# Side-chain changes in a minibinder against an outer membrane beta-barrel protein

The starting design is a 94-residue minibinder with three helices. Helices 1 and 2 lie across the strands of its target, an outer membrane protein beta-barrel domain-containing protein, while helix 3 sits mainly among the target's loops.

Target sequence: MLADNVIMLKKTHLSLLLGLTLATPALANNFNYNFLEFRTAMNPESGGVEFSTYFTDNSHFIARIDSQLDSDWDIAGGIGFNGPINQFADVYGQMLVHNIRMPKELGGEKDTQLEFNLGARAWLTNQVEGHLRLGRLDDHSVFIAGVRFHSTDQLSLSAEARNAGVWGPQVGMGVRFQF

Starting design: SGREILRKIAEIQFVIYKAHFLQPLKKVEEQIKKVEKDPGDEEEKVELASQIIGLIVAAIALLALVIMIIAMKLGKYDPYKNLRKWKNSKKGKK

Here is the predicted structure of the unmutated complex.
Amino acid sequence: MLADNVIMLKKTHLSLLLGLTLATPALANNFNYNFLEFRTAMNPESGGVEFSTYFTDNSHFIARIDSQLDSDWDIAGGIGFNGPINQFADVYGQMLVHNIRMPKELGGEKDTQLEFNLGARAWLTNQVEGHLRLGRLDDHSVFIAGVRFHSTDQLSLSAEARNAGVWGPQVGMGVRFQF
Amino acid sequence: SGREILRKIAEIQFVIYKAHFLQPLKKVEEQIKKVEKDPGDEEEKVELASQIIGLIVAAIALLALVIMIIAMKLGKYDPYKNLRKWKNSKKGKK
Repeated sequence: MLADNVIMLKKTHLSLLLGLTLATPALANNFNYNFLEFRTAMNPESGGVEFSTYFTDNSHFIARIDSQLDSDWDIAGGIGFNGPINQFADVYGQMLVHNIRMPKELGGEKDTQLEFNLGARAWLTNQVEGHLRLGRLDDHSVFIAGVRFHSTDQLSLSAEARNAGVWGPQVGMGVRFQF
Repeated sequence: SGREILRKIAEIQFVIYKAHFLQPLKKVEEQIKKVEKDPGDEEEKVELASQIIGLIVAAIALLALVIMIIAMKLGKYDPYKNLRKWKNSKKGKK
């Protein structure tokens, strides 16, 4: 009697576990993390290039270069982790090391800083992506919010509000090629 | 010279954005025709609403781009404002 109850309970738990496993949807990334992006921004005027590529389906390498083309730079590289949270949205987290040089007018000093961020990408329509990034660059807050219009499978166009560290709040636009 | 290069890059980006602005317009026009053929098809009406949202987003982005290019040509921003804040903050921490 007792052994039959234990066996029935184990079978019930296995069936519940199997049922929960089968009910869990298999999710793939909703967005591509292989890309090359060119951006411009204002306040101040700056330009940048960003490259991203997968290590695995759920991790990626990032390289960024931003500059006012005024004897300054912000060169960064790092790694990130990405994954879907539902059928329309991904979350990601990134860790980057920055080497930043100030313009000559401000002394031309170089500094190495660490960035940690979290972000989300979501389909707002079948062609429009919403994007949010929050983080820290050394002692500065990182905040990016924007939209991206996917013109083709490879080409997308963005408009963003960016507060990405030492330049303060900017408005930017970008052209991204994904591959 | 660097600021001039940045303006030219932004103008190239504007050409790219402008060339792709017509795509949302064509999608809305095609979807209106589908709704007109079968006005009782609620799925096609929902798709039209989605495409209108896409058109509005594209138009706002195009307008933001025009505003950005005009602001770059006017050149009235202090390029070092926030960098001075950052430099002064670093000195205060040391």

Every structure here, and every gain, loss or lack of change, is a computed estimate rather than a measurement. Each step modifies the baseline, meaning the best design so far, and is compared with it.

## 1. L to V at position 83

Binder L83, in helix 3, nestles among target loop residues M102, P103, L106, V166 and W167. With L to V at position 83, predicted affinity stays about where it was, and the baseline stands.

Valine keeps target M102, L106 and W167 but loses P103 and V166. A smaller hydrophobic side chain appears sufficient here.

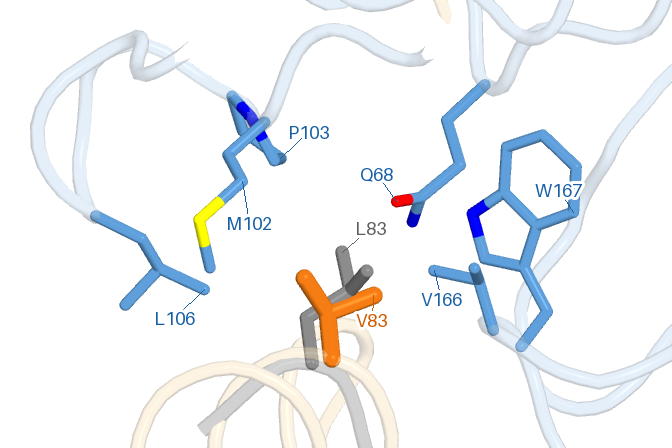
L to V at binder position 83, with the old side chain gray, the new one orange, and target residues including M102, L106 and W167 blue. Here and below, any dashes link polar atoms that lie close in one sampled model; only those that persist from model to model count as bonds in the text.

## 2. R to D at position 7 and Q to E at position 23

In helix 1, binder R7 grazes target E45, and binder Q23 hydrogen-bonds to target S151, including its backbone. Adding both substitutions should make binding weaker, so neither is kept.

The variant cannot be placed reliably on the target. Aspartate might repel target E45, and glutamate lacks glutamine's hydrogen-bond donor, but the two effects cannot be separated.

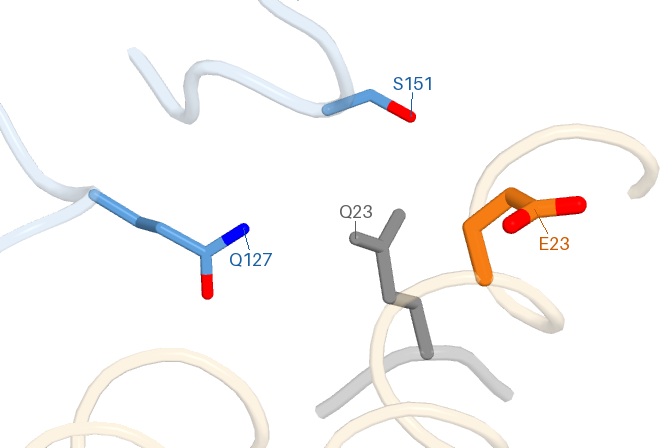
Q to E at binder position 23, with target Q127 and S151.

## 3. L to Q at position 6

Binder L6, in helix 1, rests against target E45, S46, Q68 and L69. As a result of L to Q at position 6, predicted affinity decreases, and leucine stays.

The modelled complex is too uncertain to assign new contacts. A polar amide probably costs more to bury than leucine does, particularly beside target L69.

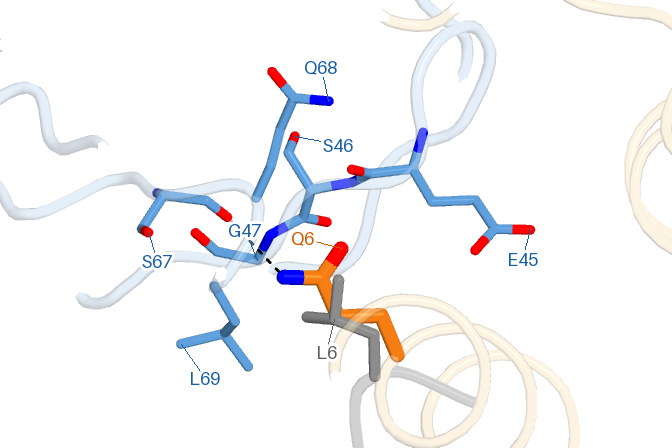
L to Q at binder position 6, with target E45, S46, Q68 and L69.

## 4. Q to F at position 13

Binder Q13, in helix 1, hydrogen-bonds to target T40 and the backbone of F38, and touches M173. With Q to F at position 13, computed affinity rises sharply, and this variant becomes the baseline.

The ring spreads over target strand residues F38, R39, T40, M173, G174 and V175. Glycine has no side chain, so G174 probably leaves room for a flat ring, whose burial outweighs the lost hydrogen bonds. Contacts also shift elsewhere: binder I16 gains target L157, while binder V57 loses target V128 and V147.

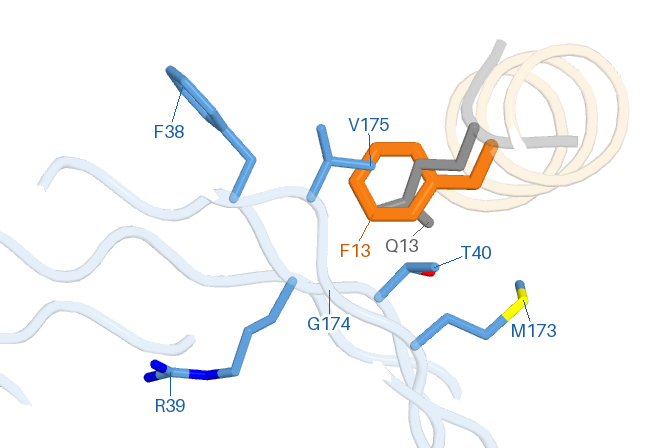
Q to F at binder position 13, with target F38, R39, T40, M173, G174 and V175.

## 5. G to W at position 2 and K to N at position 27

Binder G2 brushes target L69, and further along helix 1, binder K27 leans on target Q127. Adding the two substitutions should make binding much weaker, and both are dropped.

Tryptophan meets target L69 and asparagine hydrogen-bonds to Q127, but binder I5, Q23 and Q51 lose their respective contacts with target L69, F149 and N126. The bulky ring may displace I5 and shift the helix, although neither substitution is tested alone.

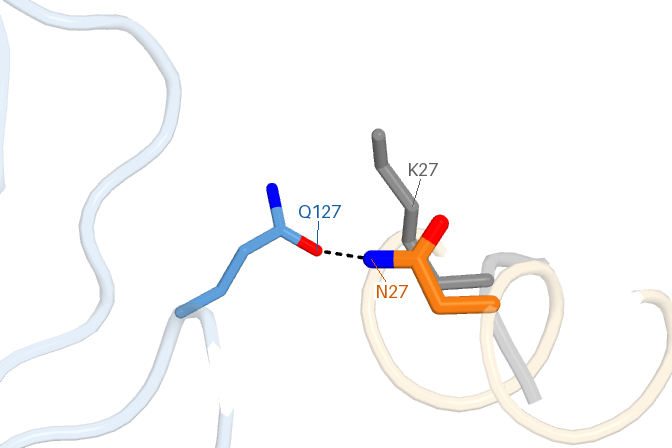
K to N at binder position 27, with target Q127.

## 6. A to L at position 58 and A to M at position 61

Both alanines are in helix 2. Binder A58 only just reaches target L124, V128 and V147, and binder A61 skims V147. As a result of the paired substitutions, predicted affinity increases, and both enter the baseline.

Leucine contacts target F149, while methionine extends across V147, R148, F149, L157, S158, A159 and M173. The longer side chains likely fill space above this largely hydrophobic surface. Methionine reaches more widely, but the gain belongs to the pair.

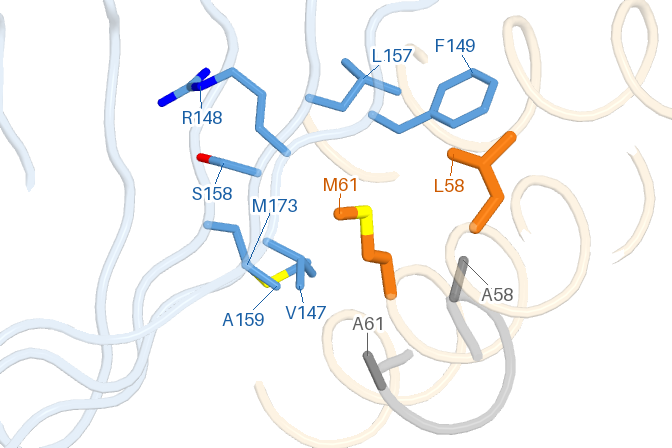
A to L at binder position 58 and A to M at position 61, with the old binder laid onto the new pose beside target V147, F149, L157 and M173.

## 7. P to H at position 24

Binder P24 lies within helix 1, against target F149. With P to H at position 24, modelled affinity rises, and histidine is carried forward.

Histidine also touches target F149, and nearby binder H20 gains target L157. Since position 24 keeps the same partner, the benefit may come from removing proline, which cannot donate a backbone hydrogen bond and tends to bend helices.

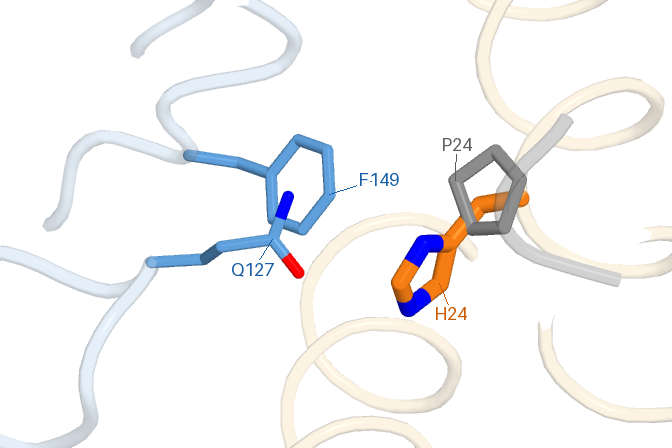
P to H at binder position 24, with target Q127 and F149.

## 8. I to V at position 53

Binder I53, in helix 2, touches target loop residue T125. Introducing I to V at position 53 should make little difference to binding, so the baseline is unchanged.

Valine still reaches target T125, suggesting that isoleucine's extra carbon contributes little.

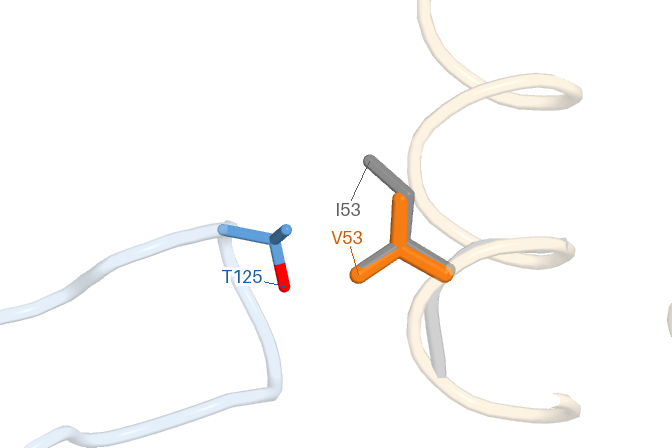
I to V at binder position 53, with target T125.

## 9. H to F at position 20 and H to Q at position 24

In helix 1, binder H20 hydrogen-bonds to target S151 and lies against L155 and L157, while binder H24 meets target F149. After both substitutions, predicted affinity roughly holds, and the histidines remain.

Phenylalanine keeps the same neighbours without the hydrogen bond. Glutamine retains target F149 and adds a hydrogen bond to Q127. The effects could cancel, or both sites could be tolerant, which would fit position 24 mainly needing a residue that suits a helix.

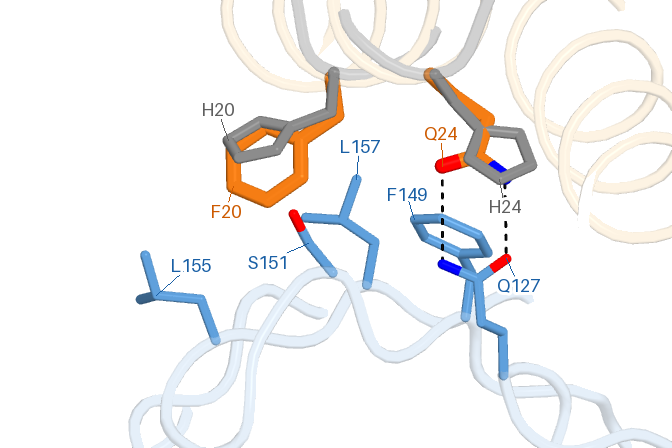
H to F at binder position 20 and H to Q at position 24, with target Q127, F149, S151, L155 and L157.

## 10. E to F at position 47

Binder E47, in helix 2, hydrogen-bonds to target loop residue N126. With E to F at position 47, computed affinity stays about level, and the substitution is not kept.

The ring makes only glancing contact with target N126. The lost hydrogen bond seems to be worth little, perhaps because water can replace it.

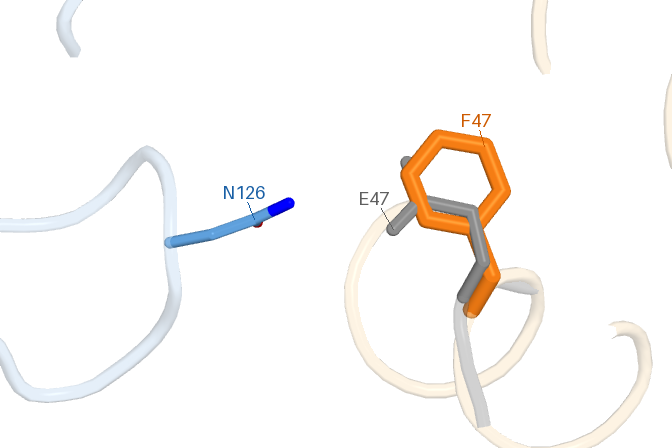
E to F at binder position 47, with target N126.

## 11. K to R at position 87

Binder K87, in helix 3, lies along target L106 and hydrogen-bonds to its backbone. Adding K to R at position 87 should leave binding much the same, so lysine stays.

Arginine reproduces both interactions, presumably because it also offers a long chain ending in a positively charged donor.

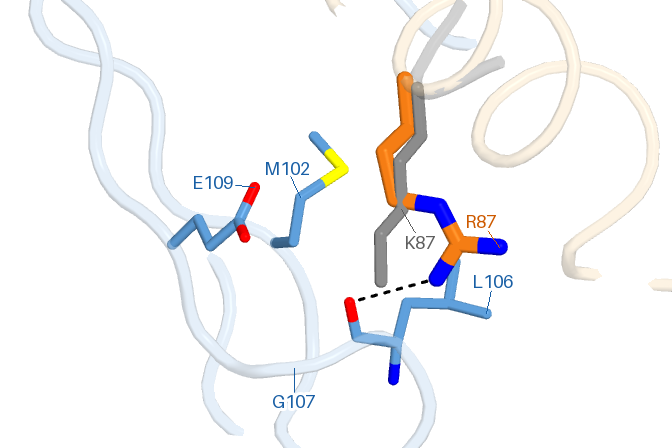
K to R at binder position 87, with target M102, L106, G107 and E109.

## 12. H to N at position 20

Binder H20 contacts target S151, L155 and L157, with a hydrogen bond to the serine. Following H to N at position 20, modelled affinity essentially holds, and the baseline stands.

Asparagine preserves the hydrogen bond and the contact with target L157, but loses L155. Together with step 9, this suggests that the position accepts either a ring or a smaller polar group.

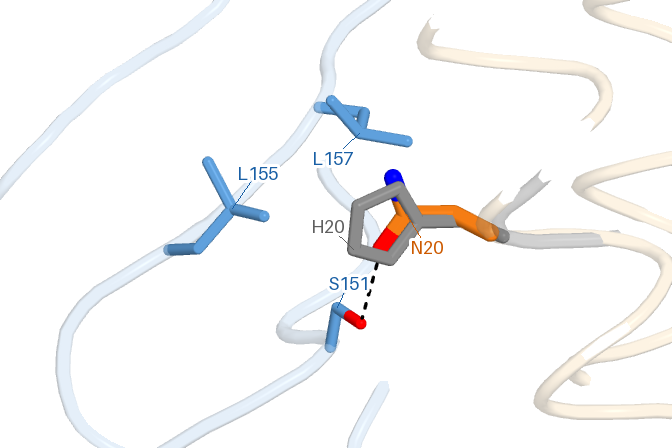
H to N at binder position 20, with target S151, L155 and L157.

## 13. I to F at position 5 and N to S at position 82

Binder I5, in helix 1, touches target L69. Binder N82, in helix 3, sits against target W167 and G168 and hydrogen-bonds to the W167 backbone. With both substitutions, predicted affinity hardly moves, and neither is adopted.

Phenylalanine still meets target L69. Serine loses G168 but keeps both interactions with W167, so each replacement seems able to do its predecessor's main job.

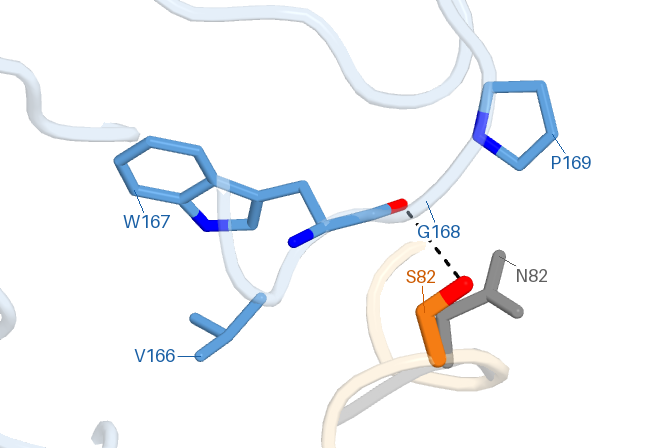
N to S at binder position 82, with target V166, W167, G168 and P169.

## 14. L to V at position 83

In the current baseline, binder L83 still contacts target M102, P103, L106, V166 and W167. Adding L to V at position 83 to this background should make no appreciable difference to binding, and leucine is retained.

This time valine keeps target L106, V166 and W167, while binder R84 loses target L106. Valine touches L106 and W167 in both backgrounds, so these may be its essential partners.

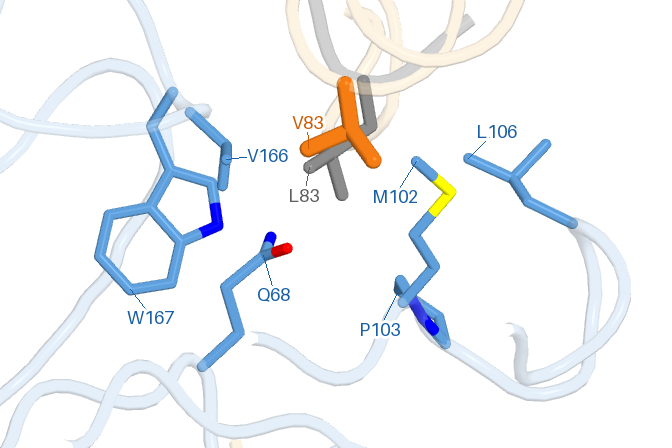
L to V at binder position 83, with target M102, P103, L106, V166 and W167.

## 15. L to F at position 58

Binder L58, in helix 2, rests on target F149. After L to F at position 58, expected affinity holds about steady, leaving the baseline as it is.

The ring reaches both target F149 and L157. However, binder H20 loses target L157, and binder M61 trades target R148 and M173 for F149. The added bulk appears to redistribute packing without improving it.

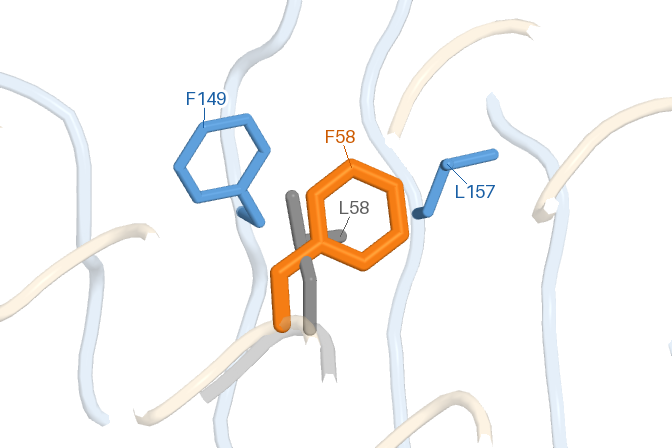
L to F at binder position 58, with target F149 and L157.

## 16. Y to F at position 77

Binder Y77, in the loop before helix 3, touches target M42, P44 and E45 and hydrogen-bonds to E45. With Y to F at position 77, predicted affinity stays roughly where it was, and tyrosine remains.

Phenylalanine, lacking the hydroxyl, gives up those contacts and merely grazes target N43. Binder M68 also loses target V171. The contacts do not explain why these losses cost so little.

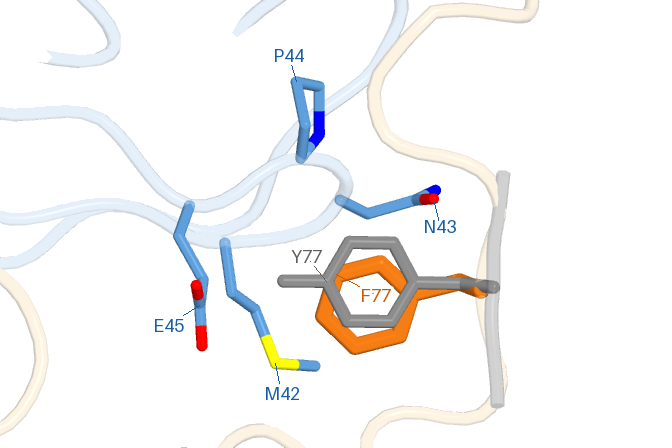
Y to F at binder position 77, with target M42, N43, P44 and E45.

## The best design and what the target wants

The best design is the baseline from step 7, which is predicted to bind far better than the start. It carries Q to F at position 13, P to H at position 24, A to L at position 58 and A to M at position 61.

Final design: SGREILRKIAEIFFVIYKAHFLQHLKKVEEQIKKVEKDPGDEEEKVELASQIIGLIVLAIMLLALVIMIIAMKLGKYDPYKNLRKWKNSKKGKK

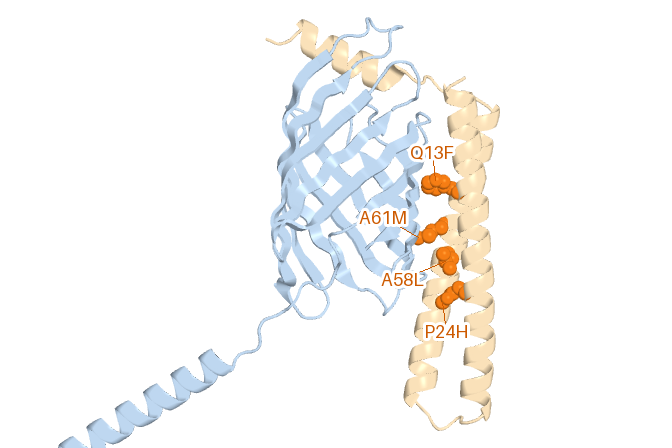
The whole final complex, with the target pale blue, the binder pale orange and the side chains that differ from the start as orange spheres.

The predictions favor hydrophobic coverage of the target's strands. That means an aromatic ring at binder position 13, over target F38, T40 and G174, and sizeable nonpolar side chains at binder positions 58 and 61 together, around target F149 and L157. They also favor leucine at binder position 6 and a residue compatible with a helix, such as histidine, at position 24.

Binder Y17, M68, Y80 and W86 make broad contacts in the model, but none is varied here. Binder positions 5, 20, 47, 53, 77, 82, 83 and 87 accept the substitutions tried with little predicted change.

On the binder, the predictions argue against glutamine at positions 6 and 13, proline at 24, and alanine at both 58 and 61. They also disfavor D7 combined with E23 and, more strongly, W2 combined with N27.